A leucine on a target helix, ringed by hydrophobic binder side chains, marks this site on a ferritin-like diiron domain-containing protein from Heliobacteriaceae. The binder is a 94-residue minibinder. However plausible, all structures and binding effects here are computed, not measured.

Target sequence: MVRTKENILKALVYEQAAYYNYRKFAEEAKKEGLPEVVEVFQELAGQELEHKNKLLSQLKKLVPPDLTRGKRRLSVIPGPNNS

Starting binder: NLNLSPEEALELADKVLKKLKKIFKKYLGVDLDSIVKAFIDYFPKDISKEVVERLVKQAEKLDEVNDVEFFVDAISNAIEVKRYALAELEEEAQ

The two are predicted to dock like this:
Amino acid sequence: MVRTKENILKALVYEQAAYYNYRKFAEEAKKEGLPEVVEVFQELAGQELEHKNKLLSQLKKLVPPDLTRGKRRLSVIPGPNNS
Amino acid sequence: NLNLSPEEALELADKVLKKLKKIFKKYLGVDLDSIVKAFIDYFPKDISKEVVERLVKQAEKLDEVNDVEFFVDAISNAIEVKRYALAELEEEAQ
């Protein structure tokens, strides 16, 4: 229960860090003119995003529904950007 | 532009983690302190200013958003920034 939720969150932290690092490495490889390496890092980033999405799908089943909507409720309080 | 000192970056990361700690403890019963501790030495020390800029934007939205995906992304970025800030501060203290 708590251990599994914690393990999912740990795995998500790993996947997000790996995703951004691979994207960064792909950009650096592109600047160095290494297109085959760019493709490898982009593929790896895609795989980490896929892993992240699988883990998020499971985590969303374990949190209250209000945390799965992606946005605050607009019908309750006007946002500060109305000014 | 946000040119943050290591101390300012640490303060930002800790502020975000403190808010997220309450959220994940409340909704999942998960202790973020244990997760931060498990991964703080795992991330690379040489991060880009892009990571810090992402965390600044996330911190600005943290009180407006109720979205677990956003919170998870913020945890990871906050740990990375904290890792960077601690590494910089450790080098200065040696």
């Amino acid at each position: 229960m708590v251990r599994t939720k914690e393990n999912i969150l740990k795995a998500l932290v790993y996947e997000q860090a790996a995703y951004y690092n691979y994207r960064k490495f792909a950009e650096e490889a592109k600047k160095e003119g290494l297109p085959e390496v760019v493709e490898v890092f982009q593929e790896l980033a895609g795989q980490e995003l896929e892993h992240k999405n699988k883990l998020l799908s499971q985590l969303k089943k374990l949190v209250p529904p209000d945390l799965t909507r992606g946005k605050r409720r607009l019908s309750v309080i006007p946002g500060p950007n109305n000014s | 532009n946000l040119n943050l000192s290591p101390e300012e970056a640490l303060e930002l990361a800790d502020k975000v983690l403190k808010k997220l700690k309450k959220i994940f403890k409340k909704y999942l019963g998960v202790d973020l302190d244990s997760i931060v501790k498990a991964f703080i030495d795992y991330f690379p020390k040489d991060i880009s200013k892009e990571v810090v800029e992402r965390l600044v934007k996330q911190a600005e939205k943290l009180d407006e958003v109720n979205d677990v995906e956003f919170f998870v992304d913020a945890i990871s970025n906050a740990i990375e920034v904290k890792r960077y800030a601690l590494a910089e501060l450790e080098e200065e203290a040696q």

That leucine is target Leu9, which lies against binder Phe24, Ile35 and Ile75. Every replacement is made in the binder, and each mutant is built on and compared with the incumbent, the best design so far.

## Phe39 to Ala

Replacing Phe39 with Ala in helix 2 is computed to be favorable, and this mutant becomes the incumbent. The phenyl ring covers target Lys10, Val13 and Tyr14, while alanine reaches only Tyr14. However, binder Ile35 now meets target Val13 and binder Phe43 meets target Tyr20, suggesting that less bulk lets the neighbors settle closer.

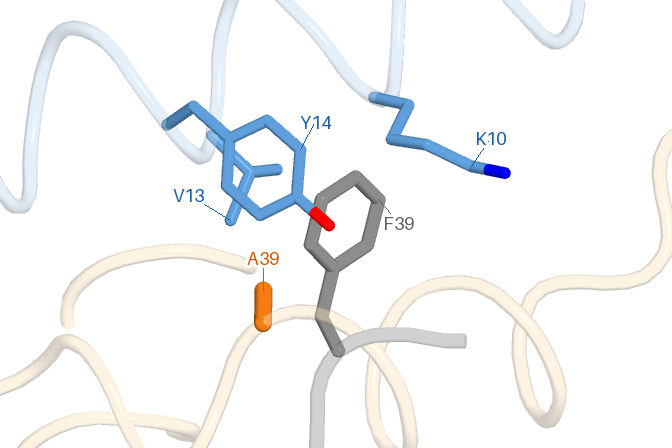
Phe39 to Ala, with the old side chain gray, the new one orange, and target Lys10, Val13 and Tyr14 blue. Each close-up shows one of several predicted models, with close polar atoms joined by dashes; a bond that most other predictions lack is treated as absent in the text.

## Phe43 to Asp, Asp73 to Pro

With Phe43 to Asp and Asp73 to Pro, the modelled interaction gets far weaker, and the binder cannot be placed reliably. In the incumbent, Phe43 covers target Val13, Ala17 and Tyr20, and Asp73 pairs with target Lys52. A charge on that nonpolar patch and a proline within helix 4 could each be responsible.

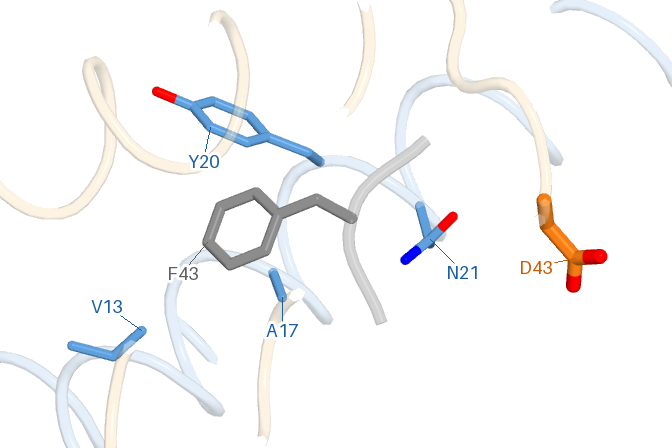
Phe43 to Asp, overlaid on the incumbent's pose, with target Val13, Ala17, Tyr20 and Asn21.

## Phe71 to Met

Phe71 to Met, in helix 4, is predicted to be harmless. The ring only grazes target Leu67, whereas flexible methionine rests against it. The closer contact brings no advantage, so Phe71 stays.

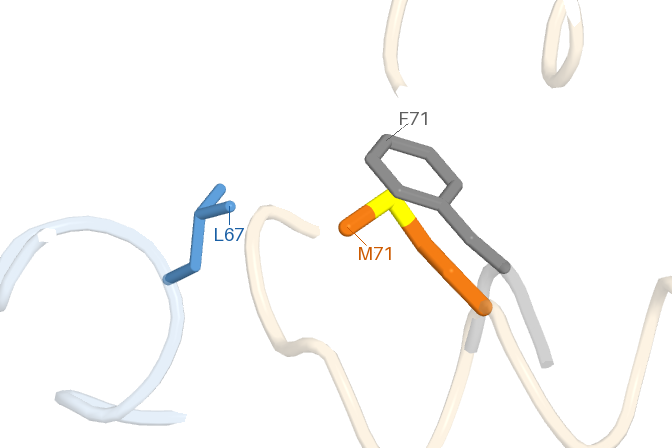
Phe71 to Met beside target Leu67.

## Tyr27 to Phe, Glu64 to Gln

Tyr27 to Phe with Glu64 to Gln leaves the modelled interaction about level. Position 27, in helix 1, keeps target Leu67 and trades Pro64 for Val63, so its hydroxyl seems dispensable. In helix 3, Glu64 has no lasting partner and glutamine merely brushes target Arg72. Neither replacement is kept.

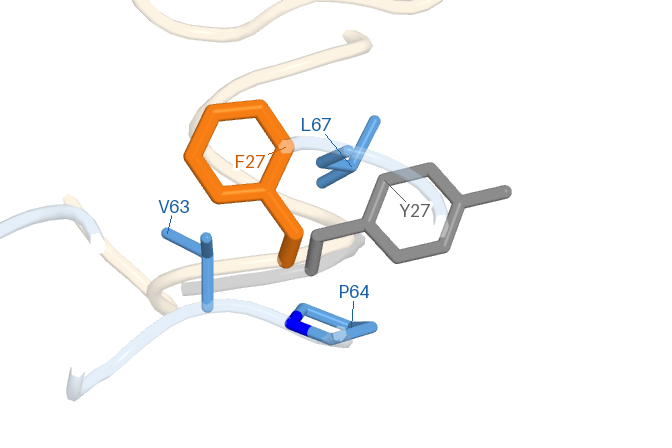
Tyr27 to Phe with target Val63, Pro64 and Leu67.

## Glu69 to Lys

The charge reversal Glu69 to Lys is computed to be neutral and is not adopted. This helix 4 position loses its salt bridge to target Lys60 but still leans on target Leu56. The ion pair apparently adds little, as is common where water competes for the charges.

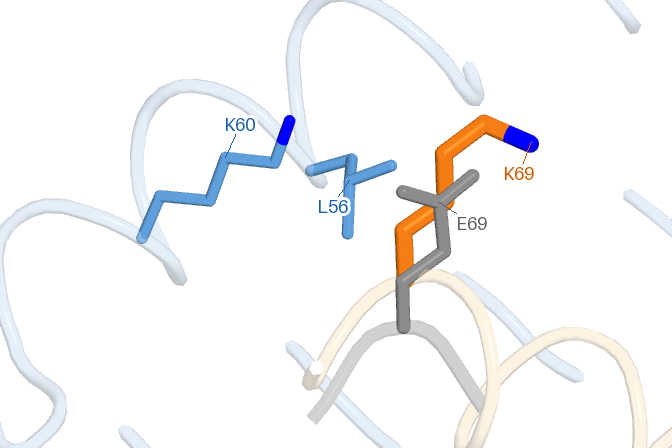
Glu69 to Lys near target Leu56 and Lys60.

## Ile35 to Arg

Ile35 to Arg, in helix 2, is predicted to be harmful. Isoleucine fits against target Leu9, Lys10 and Val13. Arginine loses Val13 and brings a positive charge close to Lys10, so poorer packing and repulsion probably both contribute.

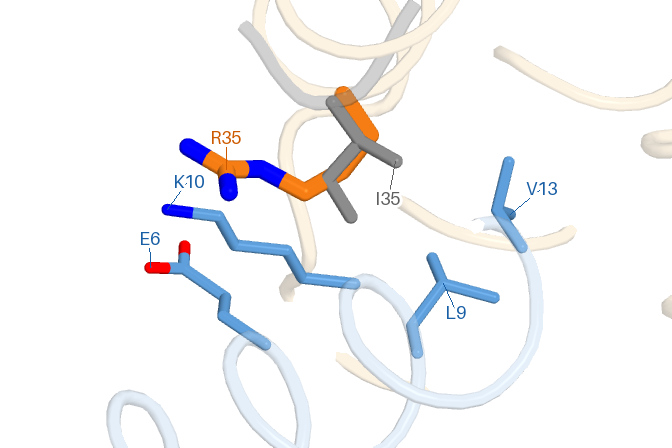
Ile35 to Arg among target Glu6, Leu9, Lys10 and Val13.

## Phe24 to Tyr, Asp67 to Met

Together, Phe24 to Tyr and Asp67 to Met are computed to be unfavorable. Either ring at position 24 touches target Leu9, while the loop methionine keeps target Gly70 and adds Lys71. Binder Val68 loses its packing against target Leu67, though other contacts form. Burying a hydroxyl may be costly, but the two effects cannot be separated.

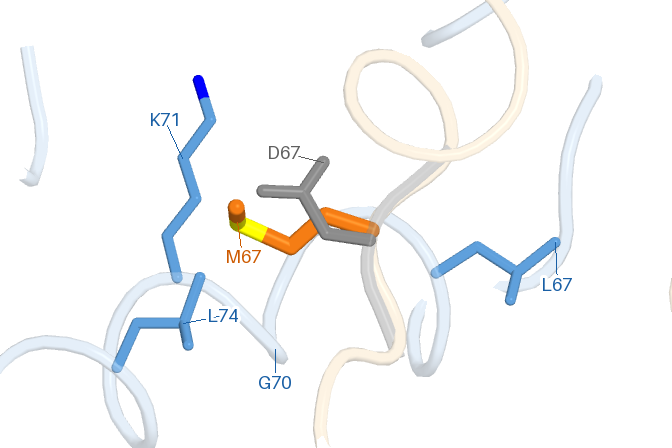
Asp67 to Met with target Leu67, Gly70, Lys71 and Leu74.

## Tyr42 to Phe

Tyr42 to Phe hardly changes the modelled interaction, and the incumbent stands. Both helix 2 residues lie against target Tyr14 and make a backbone hydrogen bond to target Asn21. Neither contact needs the hydroxyl.

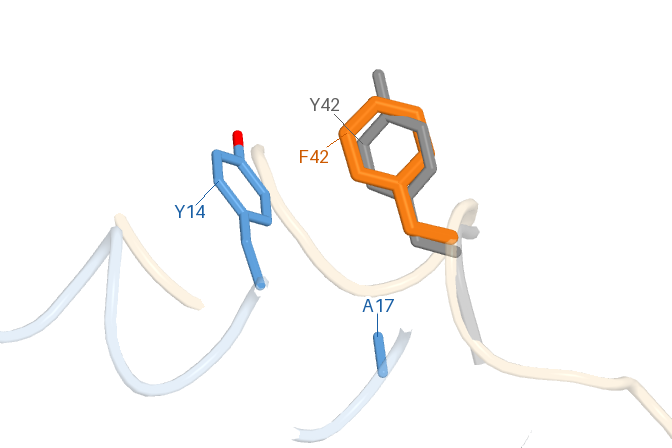
Tyr42 to Phe beside target Tyr14 and Ala17.

## Leu28 to Gln

On changing Leu28 to Gln in helix 1, the modelled interaction gets weaker. Leucine nestles against target Lys5 and Val63, while glutamine leaves both and only skims Val2. A polar amide seems a poor substitute for this hydrocarbon packing.

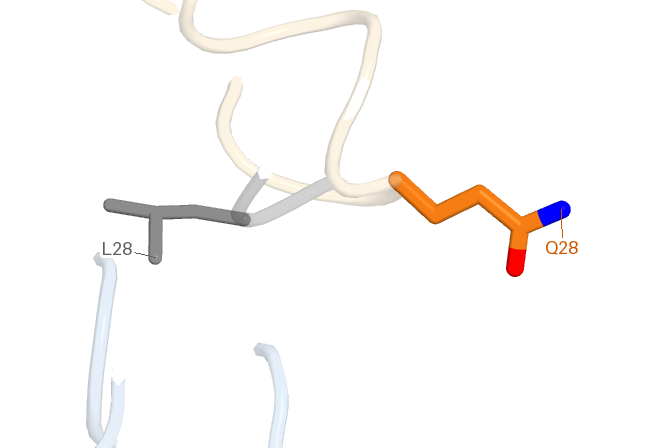
Leu28 to Gln, with the old binder overlaid on the new pose and no target residue near enough to draw.

## Ile35 to Val

Shortening Ile35 to Val is predicted to be harmless, though not enough of a gain to keep. Valine retains target Leu9, Lys10 and Val13, and binder Ala38 and Ala39 pick up contacts on the same patch. Unlike arginine, it preserves the branched, nonpolar character that seems to matter here.

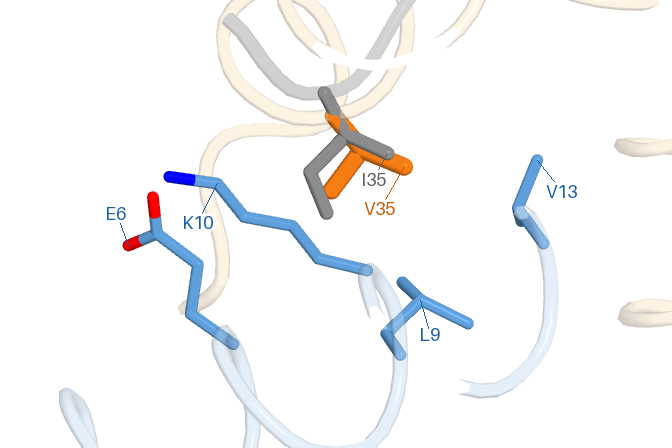
Ile35 to Val among target Glu6, Leu9, Lys10 and Val13.

## Tyr27 to Leu, Glu64 to Tyr

The mutant combining Tyr27 to Leu and Glu64 to Tyr is computed to be neutral and is set aside. Leucine touches target Pro64 and Leu67 just as tyrosine does, suggesting that position 27 needs no aromatic ring. Tyr64 finds a new partner in target Ile77, without evident benefit.

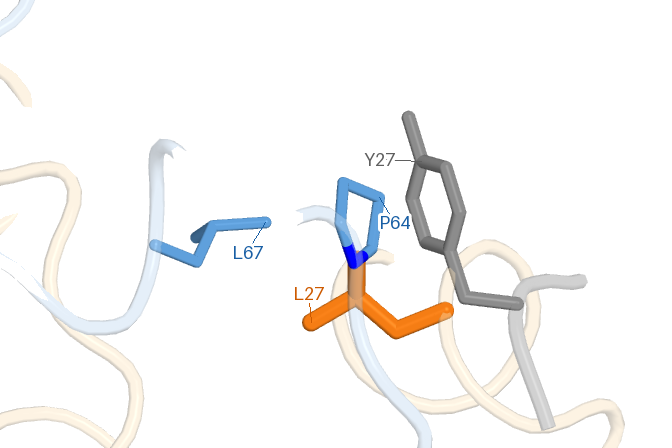
Tyr27 to Leu against target Pro64 and Leu67.

## Phe43 to Leu, Asp73 to Thr

Phe43 to Leu with Asp73 to Thr is predicted to be harmful. Leucine holds target Ala17 but lets go of Val13 and Tyr20. Threonine exchanges the salt bridge to target Lys52 for contact with Gln16. Either loss could account for the result.

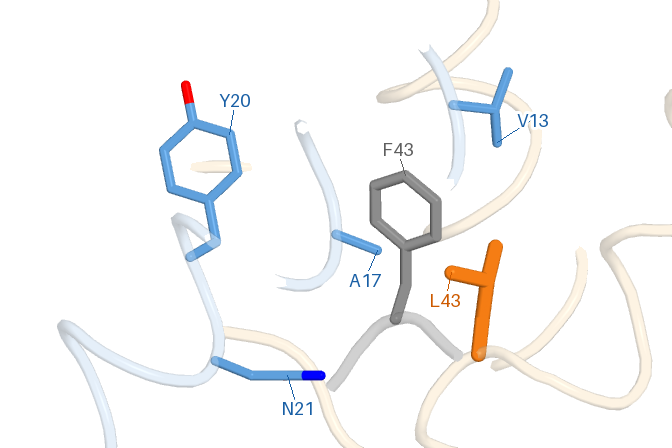
Phe43 to Leu with target Val13, Ala17, Tyr20 and Asn21.

## Phe43 to Arg

Phe43 to Arg alone is computed to be unfavorable. The ring's contacts with target Val13, Ala17 and Tyr20 vanish, and arginine finds no stable partner. Hydrogen bonds from other binder residues to target Tyr20 and Asn21 also disappear, so the phenylalanine appears to anchor its surroundings.

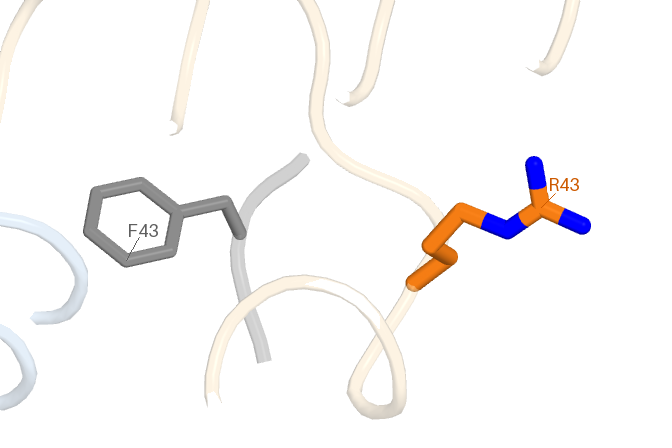
Phe43 to Arg, with the old binder overlaid on the new pose and no target residue within drawing range.

## Asn66 to His, Glu80 to Tyr

With Asn66 to His and Glu80 to Tyr, the modelled interaction gets far stronger, and both pass into the incumbent. The loop asparagine touches target Leu67, while histidine also lies against target Asp66 and Arg72 and hydrogen-bonds to that aspartate. In helix 4, position 80 meets target Tyr20 before and after, but now offers a ring in place of a carboxylate, plausibly a better match for an aromatic partner. Binder Val51 also reaches Tyr20, and binder Pro44 meets target Asn21. This mutant alone cannot divide the credit.

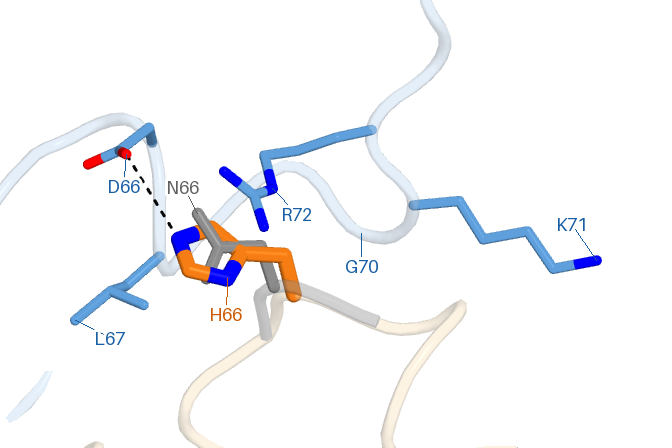
Asn66 to His with target Asp66, Leu67, Gly70, Lys71 and Arg72.

## Tyr42 to Lys

Tyr42 to Lys is predicted to be harmless but is not carried forward. Lysine preserves both the packing against target Tyr14 and the backbone hydrogen bond to target Asn21. Its long carbon chain presumably stands in for the ring.

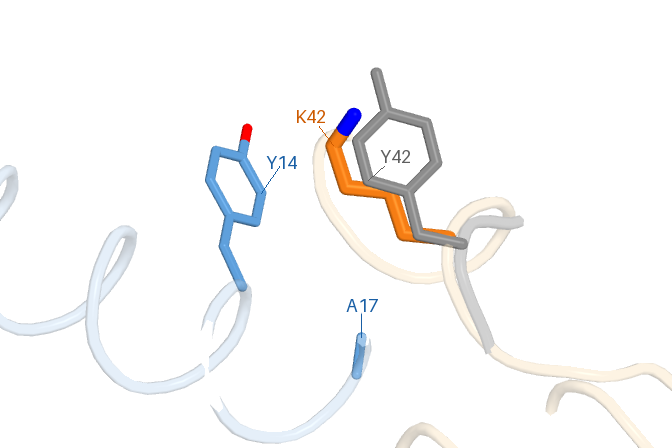
Tyr42 to Lys beside target Tyr14 and Ala17.

## Tyr42 to Lys, His66 to Asn

Pairing Tyr42 to Lys with His66 to Asn is computed to be neutral, so the incumbent remains. Asparagine gives up the histidine's packing and hydrogen-bonds to the backbone of target Asp66. Since Lys42 alone changes little, His66 seems dispensable, which points to Tyr80 as the main source of the earlier gain.

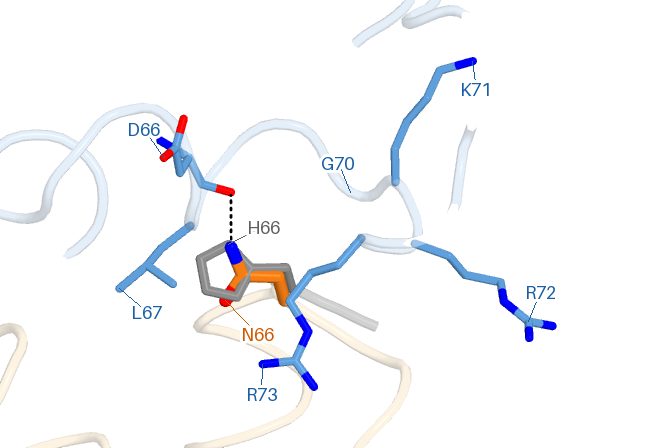
His66 to Asn with target Asp66, Leu67, Gly70, Lys71, Arg72 and Arg73.

## Phe71 to Trp

After enlarging Phe71 to Trp, the modelled interaction is much the same, and the replacement is dropped. The indole makes fuller contact with target Leu67. Meanwhile binder Val68 loses target Leu59 and Val63, and binder Asp73 loses its bridge to target Lys52, perhaps cancelling any gain.

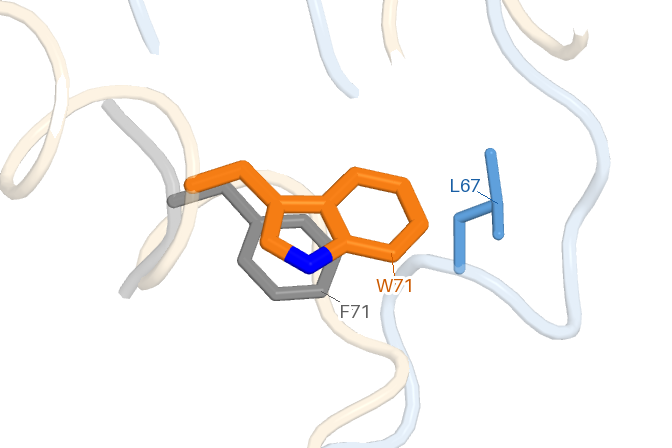
Phe71 to Trp beside target Leu67.

## His66 to Asn, Ser76 to Asn

His66 to Asn with Ser76 to Asn is predicted to be harmless, without displacing the incumbent. Asn66 again trades packing for a hydrogen bond to the backbone of target Asp66. Position 76, in helix 4, touches target Gln16 with either polar side chain.

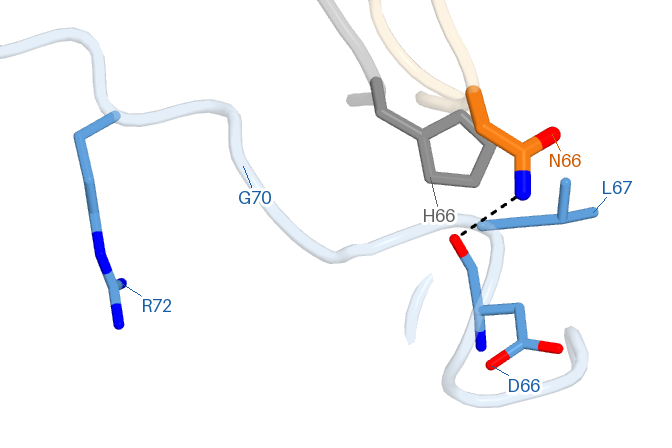
His66 to Asn near target Asp66, Leu67, Gly70 and Arg72.

## The best design and what the target favors

The best design carries Phe39 to Ala, Asn66 to His and Glu80 to Tyr. Its modelled interaction is far stronger than that of the start, and its interface is predicted with confidence.

Final binder: NLNLSPEEALELADKVLKKLKKIFKKYLGVDLDSIVKAAIDYFPKDISKEVVERLVKQAEKLDEVHDVEFFVDAISNAIYVKRYALAELEEEAQ

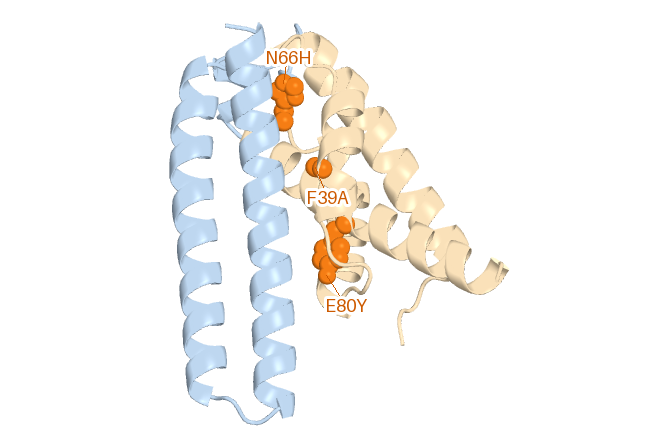
The final complex, with the target pale blue, the binder pale orange, and side chains that differ from the start as orange spheres.

The predictions favor nonpolar coverage of the target helix from Leu9 to Tyr20. Around target Tyr20, that means aromatic rings at binder positions 43 and, by inference, 80. Toward target Leu9 and Val13, it means isoleucine or valine at binder position 35, with a small residue at 39. Binder Leu28 covers target Lys5 and Val63, and Phe24 and Asp73 are best retained, although neither is tested alone. Binder Val68, Val72 and Ile75 add hydrophobic contacts but are never varied.

Binder positions 27, 42, 64, 66, 69, 71 and 76 appear tolerant of the replacements tried, and extra contacts there need not improve predicted binding. The predictions argue against charged side chains at binder positions 35 and 43, a polar one at 28, a bulky ring at 39 and, probably, proline within helix 4.